Antibody variants against an allene oxide cyclase barrel-like protein

An exposed phenylalanine on a β-strand marks the site examined here, on an allene oxide cyclase barrel-like domain-containing protein from Mycolicibacterium phocaicum. All structures and changes in binding were computed, not measured.

Target: MSTTPGRPAWTSGLPGPGDQFIFSGDVFDRQGGTKLGRTAGQCTTLSGNATSGDVSCTETFILDGGQISVQTLADRAAVFSKGETVPMSIVGGSGKYSKARGDGTVQVPPEVPNQTDANFVLNVLTN

Starting antibody Fv: VH: EVQLVESGGGLVRPGRSLRLSCTVSGFTFRNDYMSWVRQAPGKGLEWISFINNAFFLGTKEYAASVKGRFTISRDDSKNIAYLQMNSLKTEDTAVYYCTRLSPLFGSSGSTVAMDVWGQGTTVTVSS VL: DIQMTQSPSSLSASVGDRVTITCRTSQDIYSRLAWYQQKPGKAPKLLIFDADNLHTGVPSRFSGSGSGTVFTLTISSLQPEDFAAYYCQQLYRKRLTFGQGTRLEIK

Numbering runs sequentially along each chain. The prefixes H: and L: mark the antibody's heavy and light chains, and unprefixed residues belong to the target.

The strand phenylalanine, Phe21, and the helical Phe80 initially met H:Phe55 and H:Phe56 of CDR-H2, while the light chain reached Glu111, Pro113 and Asp117 in a target loop. Each design was built from and compared with the current lead, at first the starting antibody.

1. Given H:L57V + H:S108F, predicted binding was greatly diminished. H:Leu57 had rested against the helix at Arg76 and Ala77, and H:Ser108 had only grazed the Ser24–Asp26 stretch. Valine shortens the first side chain and phenylalanine greatly enlarges the second, but no reliable complex emerged to show which mattered.

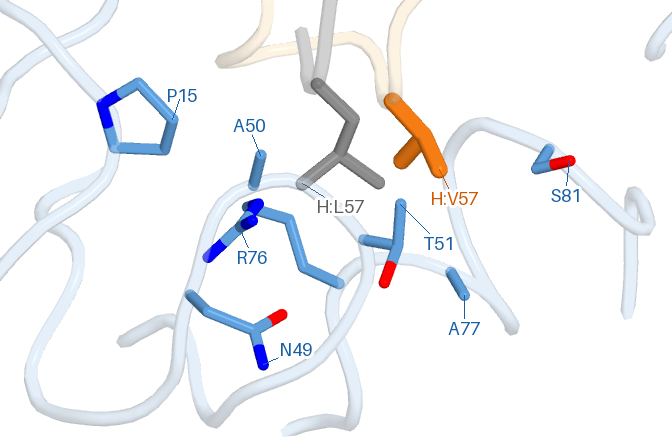
H:L57V near Arg76 and Ala77, with the old side chain in gray, the new one in orange and target residues in blue. In every panel, a dashed line is a polar contact in that particular model; only those that persist from model to model count as bonds in the text.

2. H:G58P + H:S110T gave a much looser predicted binder, whose placement was uncertain. H:Ser110 had touched Phe23 and hydrogen-bonded to Ser24, whereas H:Gly58 had no stable contact. Threonine's extra methyl might crowd that pairing, or proline might distort CDR-H2.

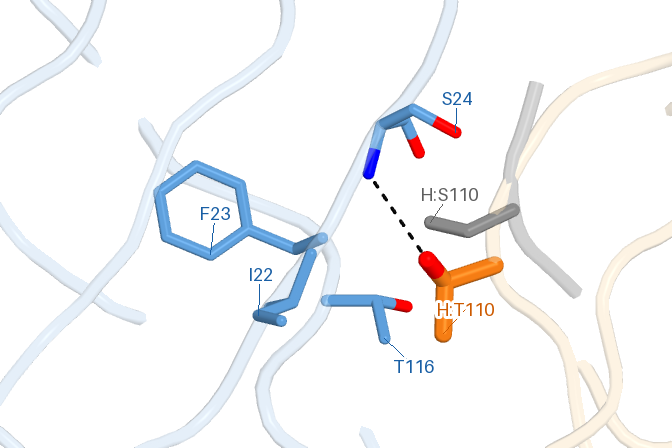
H:S110T near Phe23 and Ser24.

3. The H:F55L + L:Y92L change hurt predicted binding severely and left no dependable pose. H:Phe55 had lain among Asp19, Gln20, Phe21, Cys43, Val55 and Phe80, and L:Tyr92 had hydrogen-bonded to Gln31. Leucine offers neither a broad ring nor a hydroxyl, so either loss could have contributed.

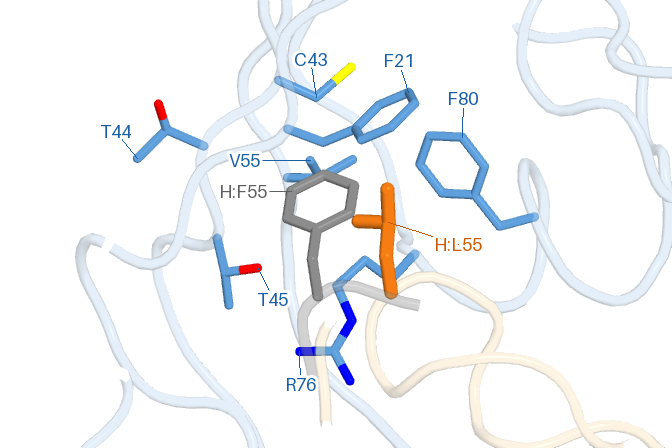
H:F55L near Phe21, Cys43, Val55 and Phe80.

4. With H:F50V + L:R32L, expected binding fell sharply, and the antibody could not be placed with confidence. Leucine cannot replace the salt bridge from L:Arg32 to Asp117. H:Phe50 had no persistent target contact, though it may have supported the neighbouring loops.

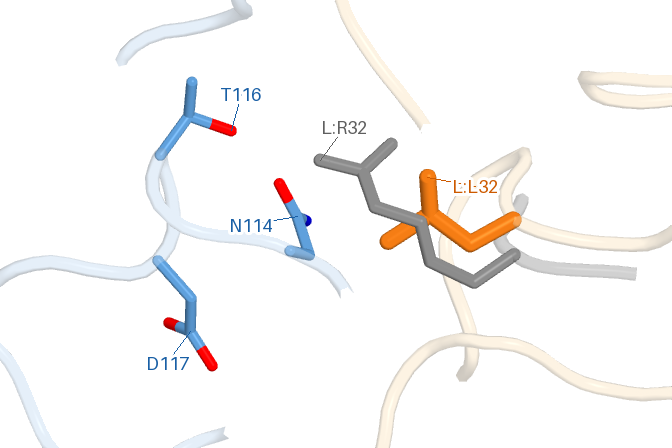
L:R32L near Asn114, Thr116 and Asp117.

5. H:L57V + L:R93V yielded a looser predicted binder. H:Val57 touched Thr51, Ala77 and Ser81 but no longer reached Arg76, and L:Val93 gave up the arginine's salt bridge to Glu111. The pose shifted, removing contacts from H:Tyr33 and H:Val112 to Asn114 and from H:Ser110 to Phe23.

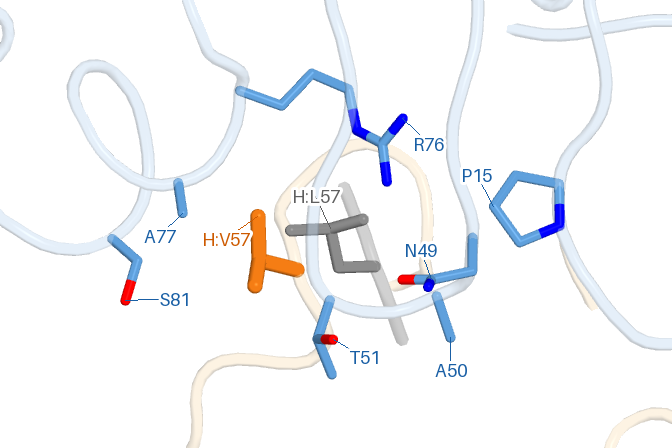
H:L57V near Thr51, Arg76, Ala77 and Ser81.

6. The H:F56P + H:L101S change was computed to hurt binding badly, with no credible pose. H:Phe56 had covered Phe21, Phe80 and Gln115, a span that proline's small, rigid ring probably cannot match. H:Leu101 had no lasting contact, but an indirect role was not excluded.

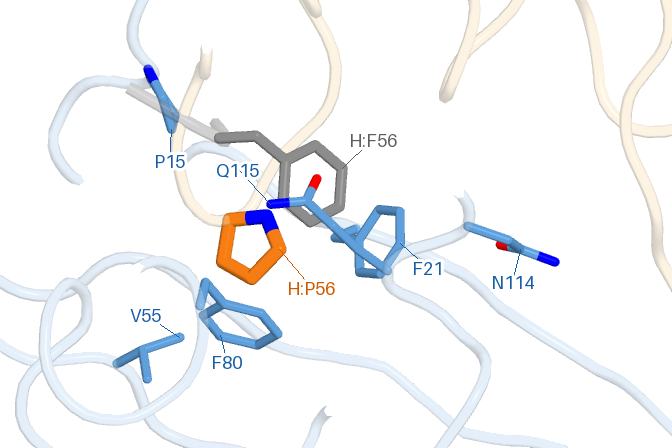
H:F56P near Phe21, Phe80 and Gln115.

7. Given H:F56V + H:L57W, modelled binding was far weaker. The swaps removed the ring facing Phe21 and Phe80 and put a bulky indole where leucine had met the helix. Poor fit at either position was plausible, although the complex was too uncertain to confirm it.

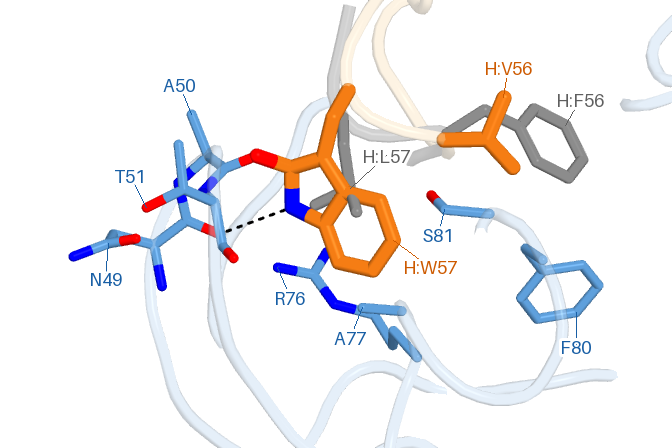
H:F56V + H:L57W near Arg76, Ala77 and Phe80.

8. H:N52R + H:V112L produced a tighter predicted binder, which became the current lead. H:Asn52 had merely brushed Gln115, but the longer arginine lay along it and hydrogen-bonded to the backbone of Val112 and Pro113. H:Leu112 kept valine's contact with Asn114 and added Pro113, so both swaps plausibly helped by reaching further toward this loop. In the shifted pose, H:Arg30 bonded to the Thr11 and Gly13 backbone and H:Asn31 met Trp10, while H:Tyr33 left Asn114 and H:Phe55 left Val55.

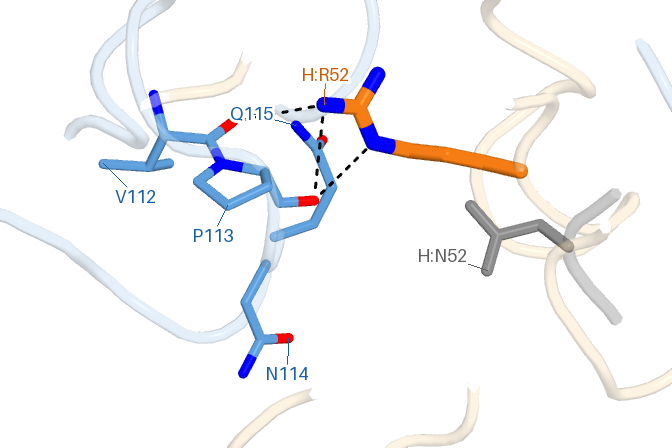
H:N52R near Val112, Pro113 and Gln115.

9. The H:F55L + H:G106W change hurt predicted binding. H:Phe55 had touched Trp10, Asp19, Gln20, Phe21, Cys43 and Phe80, with a backbone hydrogen bond to Arg76, and leucine retained only Phe21. H:Trp106, like the glycine, made no consistent contact. H:Ser110 also lost its bonds to Ser24 and Asn114, so the cost may have come partly from CDR-H3.

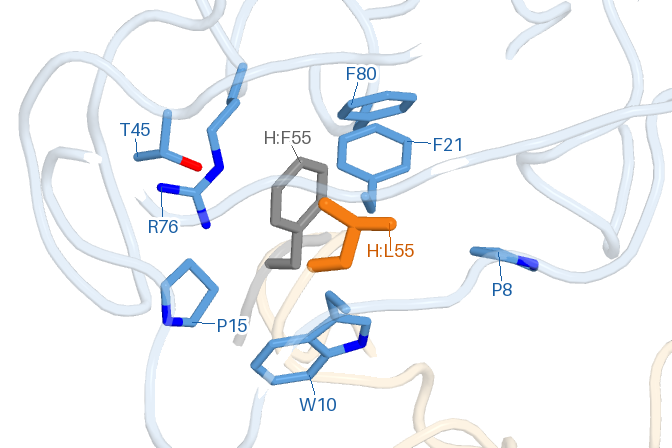
H:F55L near Trp10, Phe21, Arg76 and Phe80.

10. With H:R52Q + H:F105G, expected binding was diminished. Glutamine preserved the contacts with Pro113 and Gln115 but lost the bond to the Val112 backbone, consistent with its shorter reach. Glycine gave up H:Phe105's packing against Arg7 and Pro8 and its backbone bond to Gly6. Either loss could account for the decline.

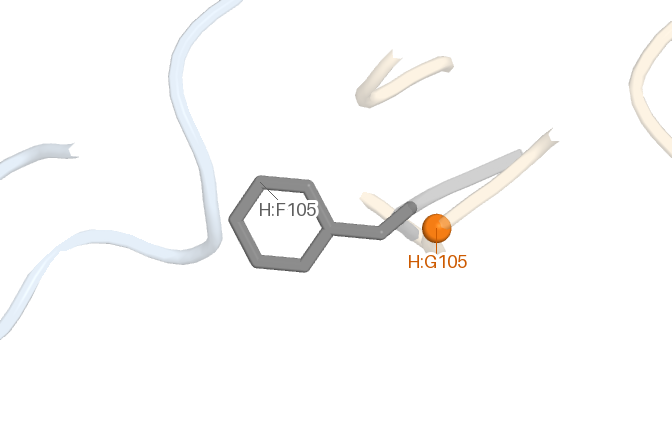
H:F105G, with the old binder laid onto the new pose and no target residue close enough to be drawn.

11. H:F55N + H:R100Q bound about as tightly as the current lead in the prediction and was not carried forward. H:Asn55 kept only the Phe21 contact, while H:Gln100 removed a positive charge close to Arg7. Relief of that repulsion may have offset the lost packing, or the ring may have mattered less than its many contacts implied.

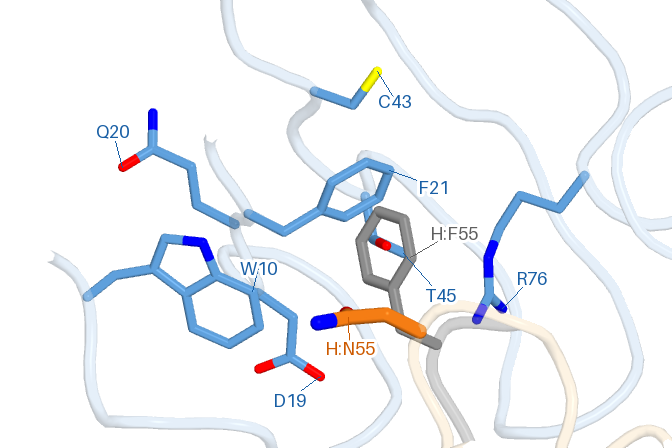
H:F55N near Trp10, Asp19, Phe21 and Cys43.

12. The H:F56W + L:R93N change hurt predicted binding greatly. Tryptophan retained Phe21, Phe80 and Gln115 and added Thr116, while L:Asn93 only skimmed Glu111, against which the arginine had rested. Losing a positive charge near Glu111 or straining to fit the indole might have been costly, but the contacts did not explain so large a drop.

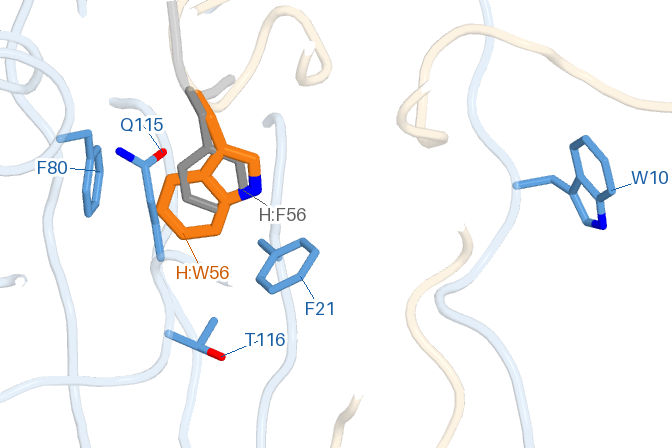
H:F56W near Phe21, Phe80, Gln115 and Thr116.

13. Given H:L57Y + H:P103M, modelled binding was greatly diminished. Tyrosine exchanged Thr51 for Ala50 and Ser81 and hydrogen-bonded to Arg76 and the Ala77 backbone, while methionine met Asn114 instead of proline's partner, Pro8. However, H:Ala54 lost its backbone bond to Arg76 and H:Thr59 left Ser81. The larger ring may have displaced its neighbours, or removing proline may have loosened CDR-H3.

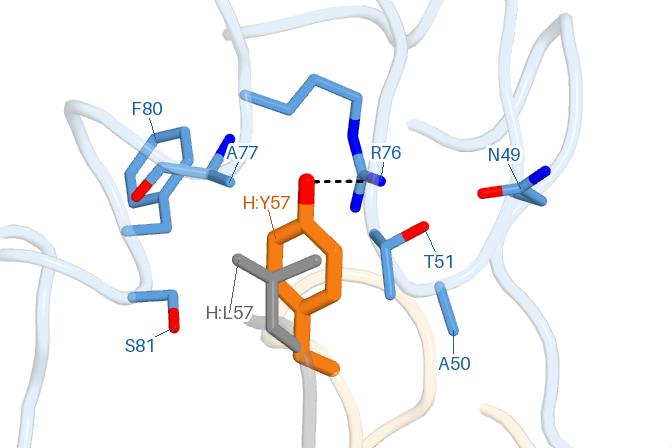
H:L57Y near Ala50, Arg76, Ala77 and Ser81.

14. L:D52S + L:L91F gave a tighter predicted binder and became the current lead. Neither residue at L:52 engaged the target steadily, and L:Phe91 grazed Pro113 just as leucine had. Elsewhere, H:Tyr33 gained a hydrogen bond to Asn114, while those from H:Arg30 to Thr11 and H:Ser110 to Asn114 disappeared. Direct contacts did not explain the gain, which may have reflected better support for the loops.

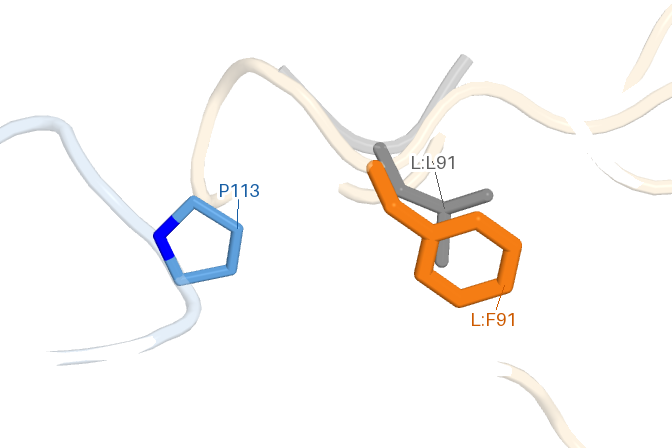
L:L91F near Pro113.

15. The H:L57P + L:Y30A change was predicted to hurt binding severely. Proline touched Phe80 in place of Thr51, Arg76 and Ala77, and alanine lost tyrosine's contact with Phe28 and its bond to the Gly32 backbone. The H:Ala54–Arg76 and H:Tyr33–Asn114 bonds also broke, suggesting disruption beyond the swapped positions.

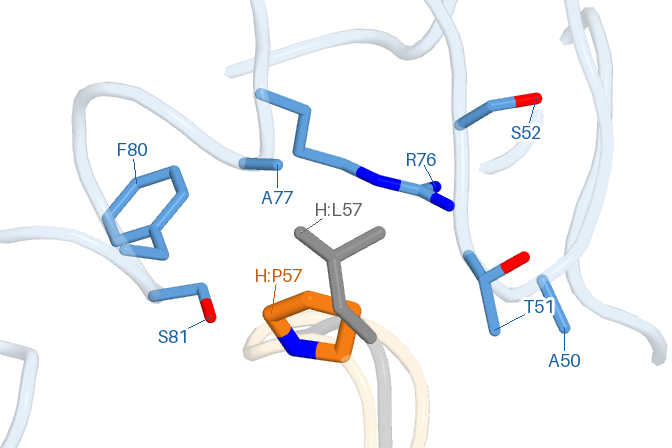
H:L57P near Thr51, Arg76, Ala77 and Phe80.

16. With H:L57V + H:T59S, expected binding declined. Valine again reached Ser81 at the expense of Arg76, and serine, lacking threonine's methyl, left Ser81 and made only a glancing contact with Phe80. H:Tyr33 also lost its bond to Asn114. The smaller side chains probably covered the helix less well.

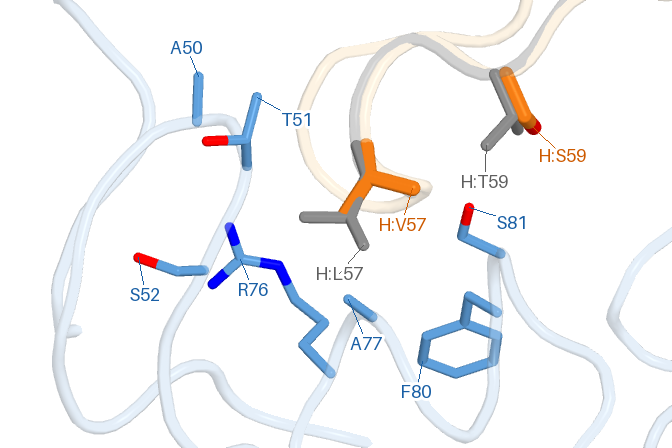
H:L57V + H:T59S near Arg76, Ala77, Phe80 and Ser81.

17. H:D32H + H:N53I yielded a tighter predicted binder and became the current lead. H:Asn53 had hardly reached Trp10, whereas isoleucine set a nonpolar side chain against Phe21. Histidine gave up H:Asp32's salt bridge to Arg7, but in the shifted pose H:Arg100 was no longer near that like charge. H:Arg30 and H:Asn31 hydrogen-bonded to Thr11, and H:Tyr33 to the Gln115 backbone. These gains apparently outweighed the losses, which included CDR-H3 contacts with Phe21 and Ile22.

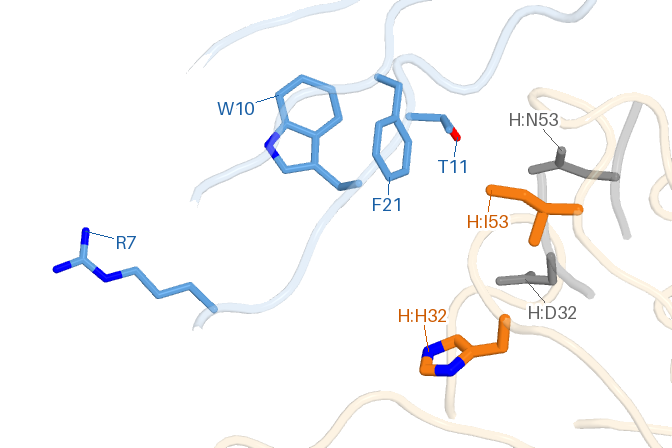
H:D32H + H:N53I near Arg7, Trp10, Thr11 and Phe21.

Design 17 was the best overall, with a confidently modelled interface and far stronger predicted binding than the start. It carried H:D32H + H:N52R + H:N53I + H:V112L + L:D52S + L:L91F.

Final antibody Fv: VH: EVQLVESGGGLVRPGRSLRLSCTVSGFTFRNHYMSWVRQAPGKGLEWISFIRIAFFLGTKEYAASVKGRFTISRDDSKNIAYLQMNSLKTEDTAVYYCTRLSPLFGSSGSTLAMDVWGQGTTVTVSS VL: DIQMTQSPSSLSASVGDRVTITCRTSQDIYSRLAWYQQKPGKAPKLLIFDASNLHTGVPSRFSGSGSGTVFTLTISSLQPEDFAAYYCQQFYRKRLTFGQGTRLEIK

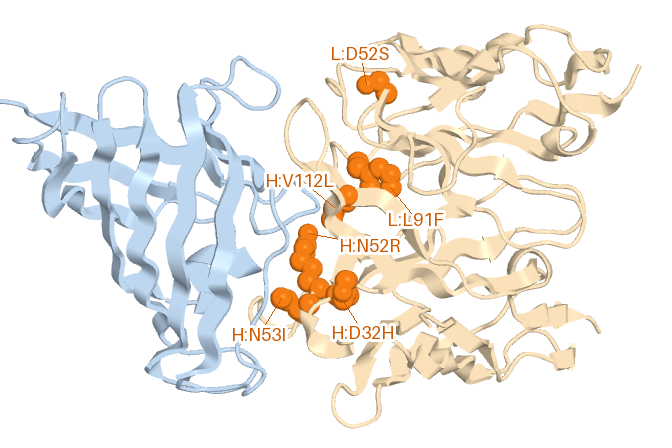
The final complex, with the target in pale blue, the binder in pale orange and side chains that differ from the start as orange spheres.

Because swaps came in pairs, preferences at single positions remain inferences. Around Phe21 and Phe80, the predictions favored a nonpolar CDR-H2 surface, with isoleucine at H:53 and phenylalanine at H:56. Phenylalanine at H:55 made broad contacts, though asparagine was tolerated alongside H:R100Q. The helix from Arg76 to Ser81 suited leucine at H:57 and threonine at H:59.

At the Glu111–Asp117 loop, the predictions favored a long hydrogen-bond donor at H:52, leucine at H:112, and arginines at L:93 and L:32 facing the acidic ends. Polar side chains at H:30, H:31 and H:33 served Asp19, Thr11 and Asn114, and tyrosines at L:30 and L:92 met Gly32 and Gln31. The predictions argued against shorter or aromatic replacements at H:57, any tested replacement at H:56, proline at H:56 through H:58, and removal of those light-chain arginines or tyrosines.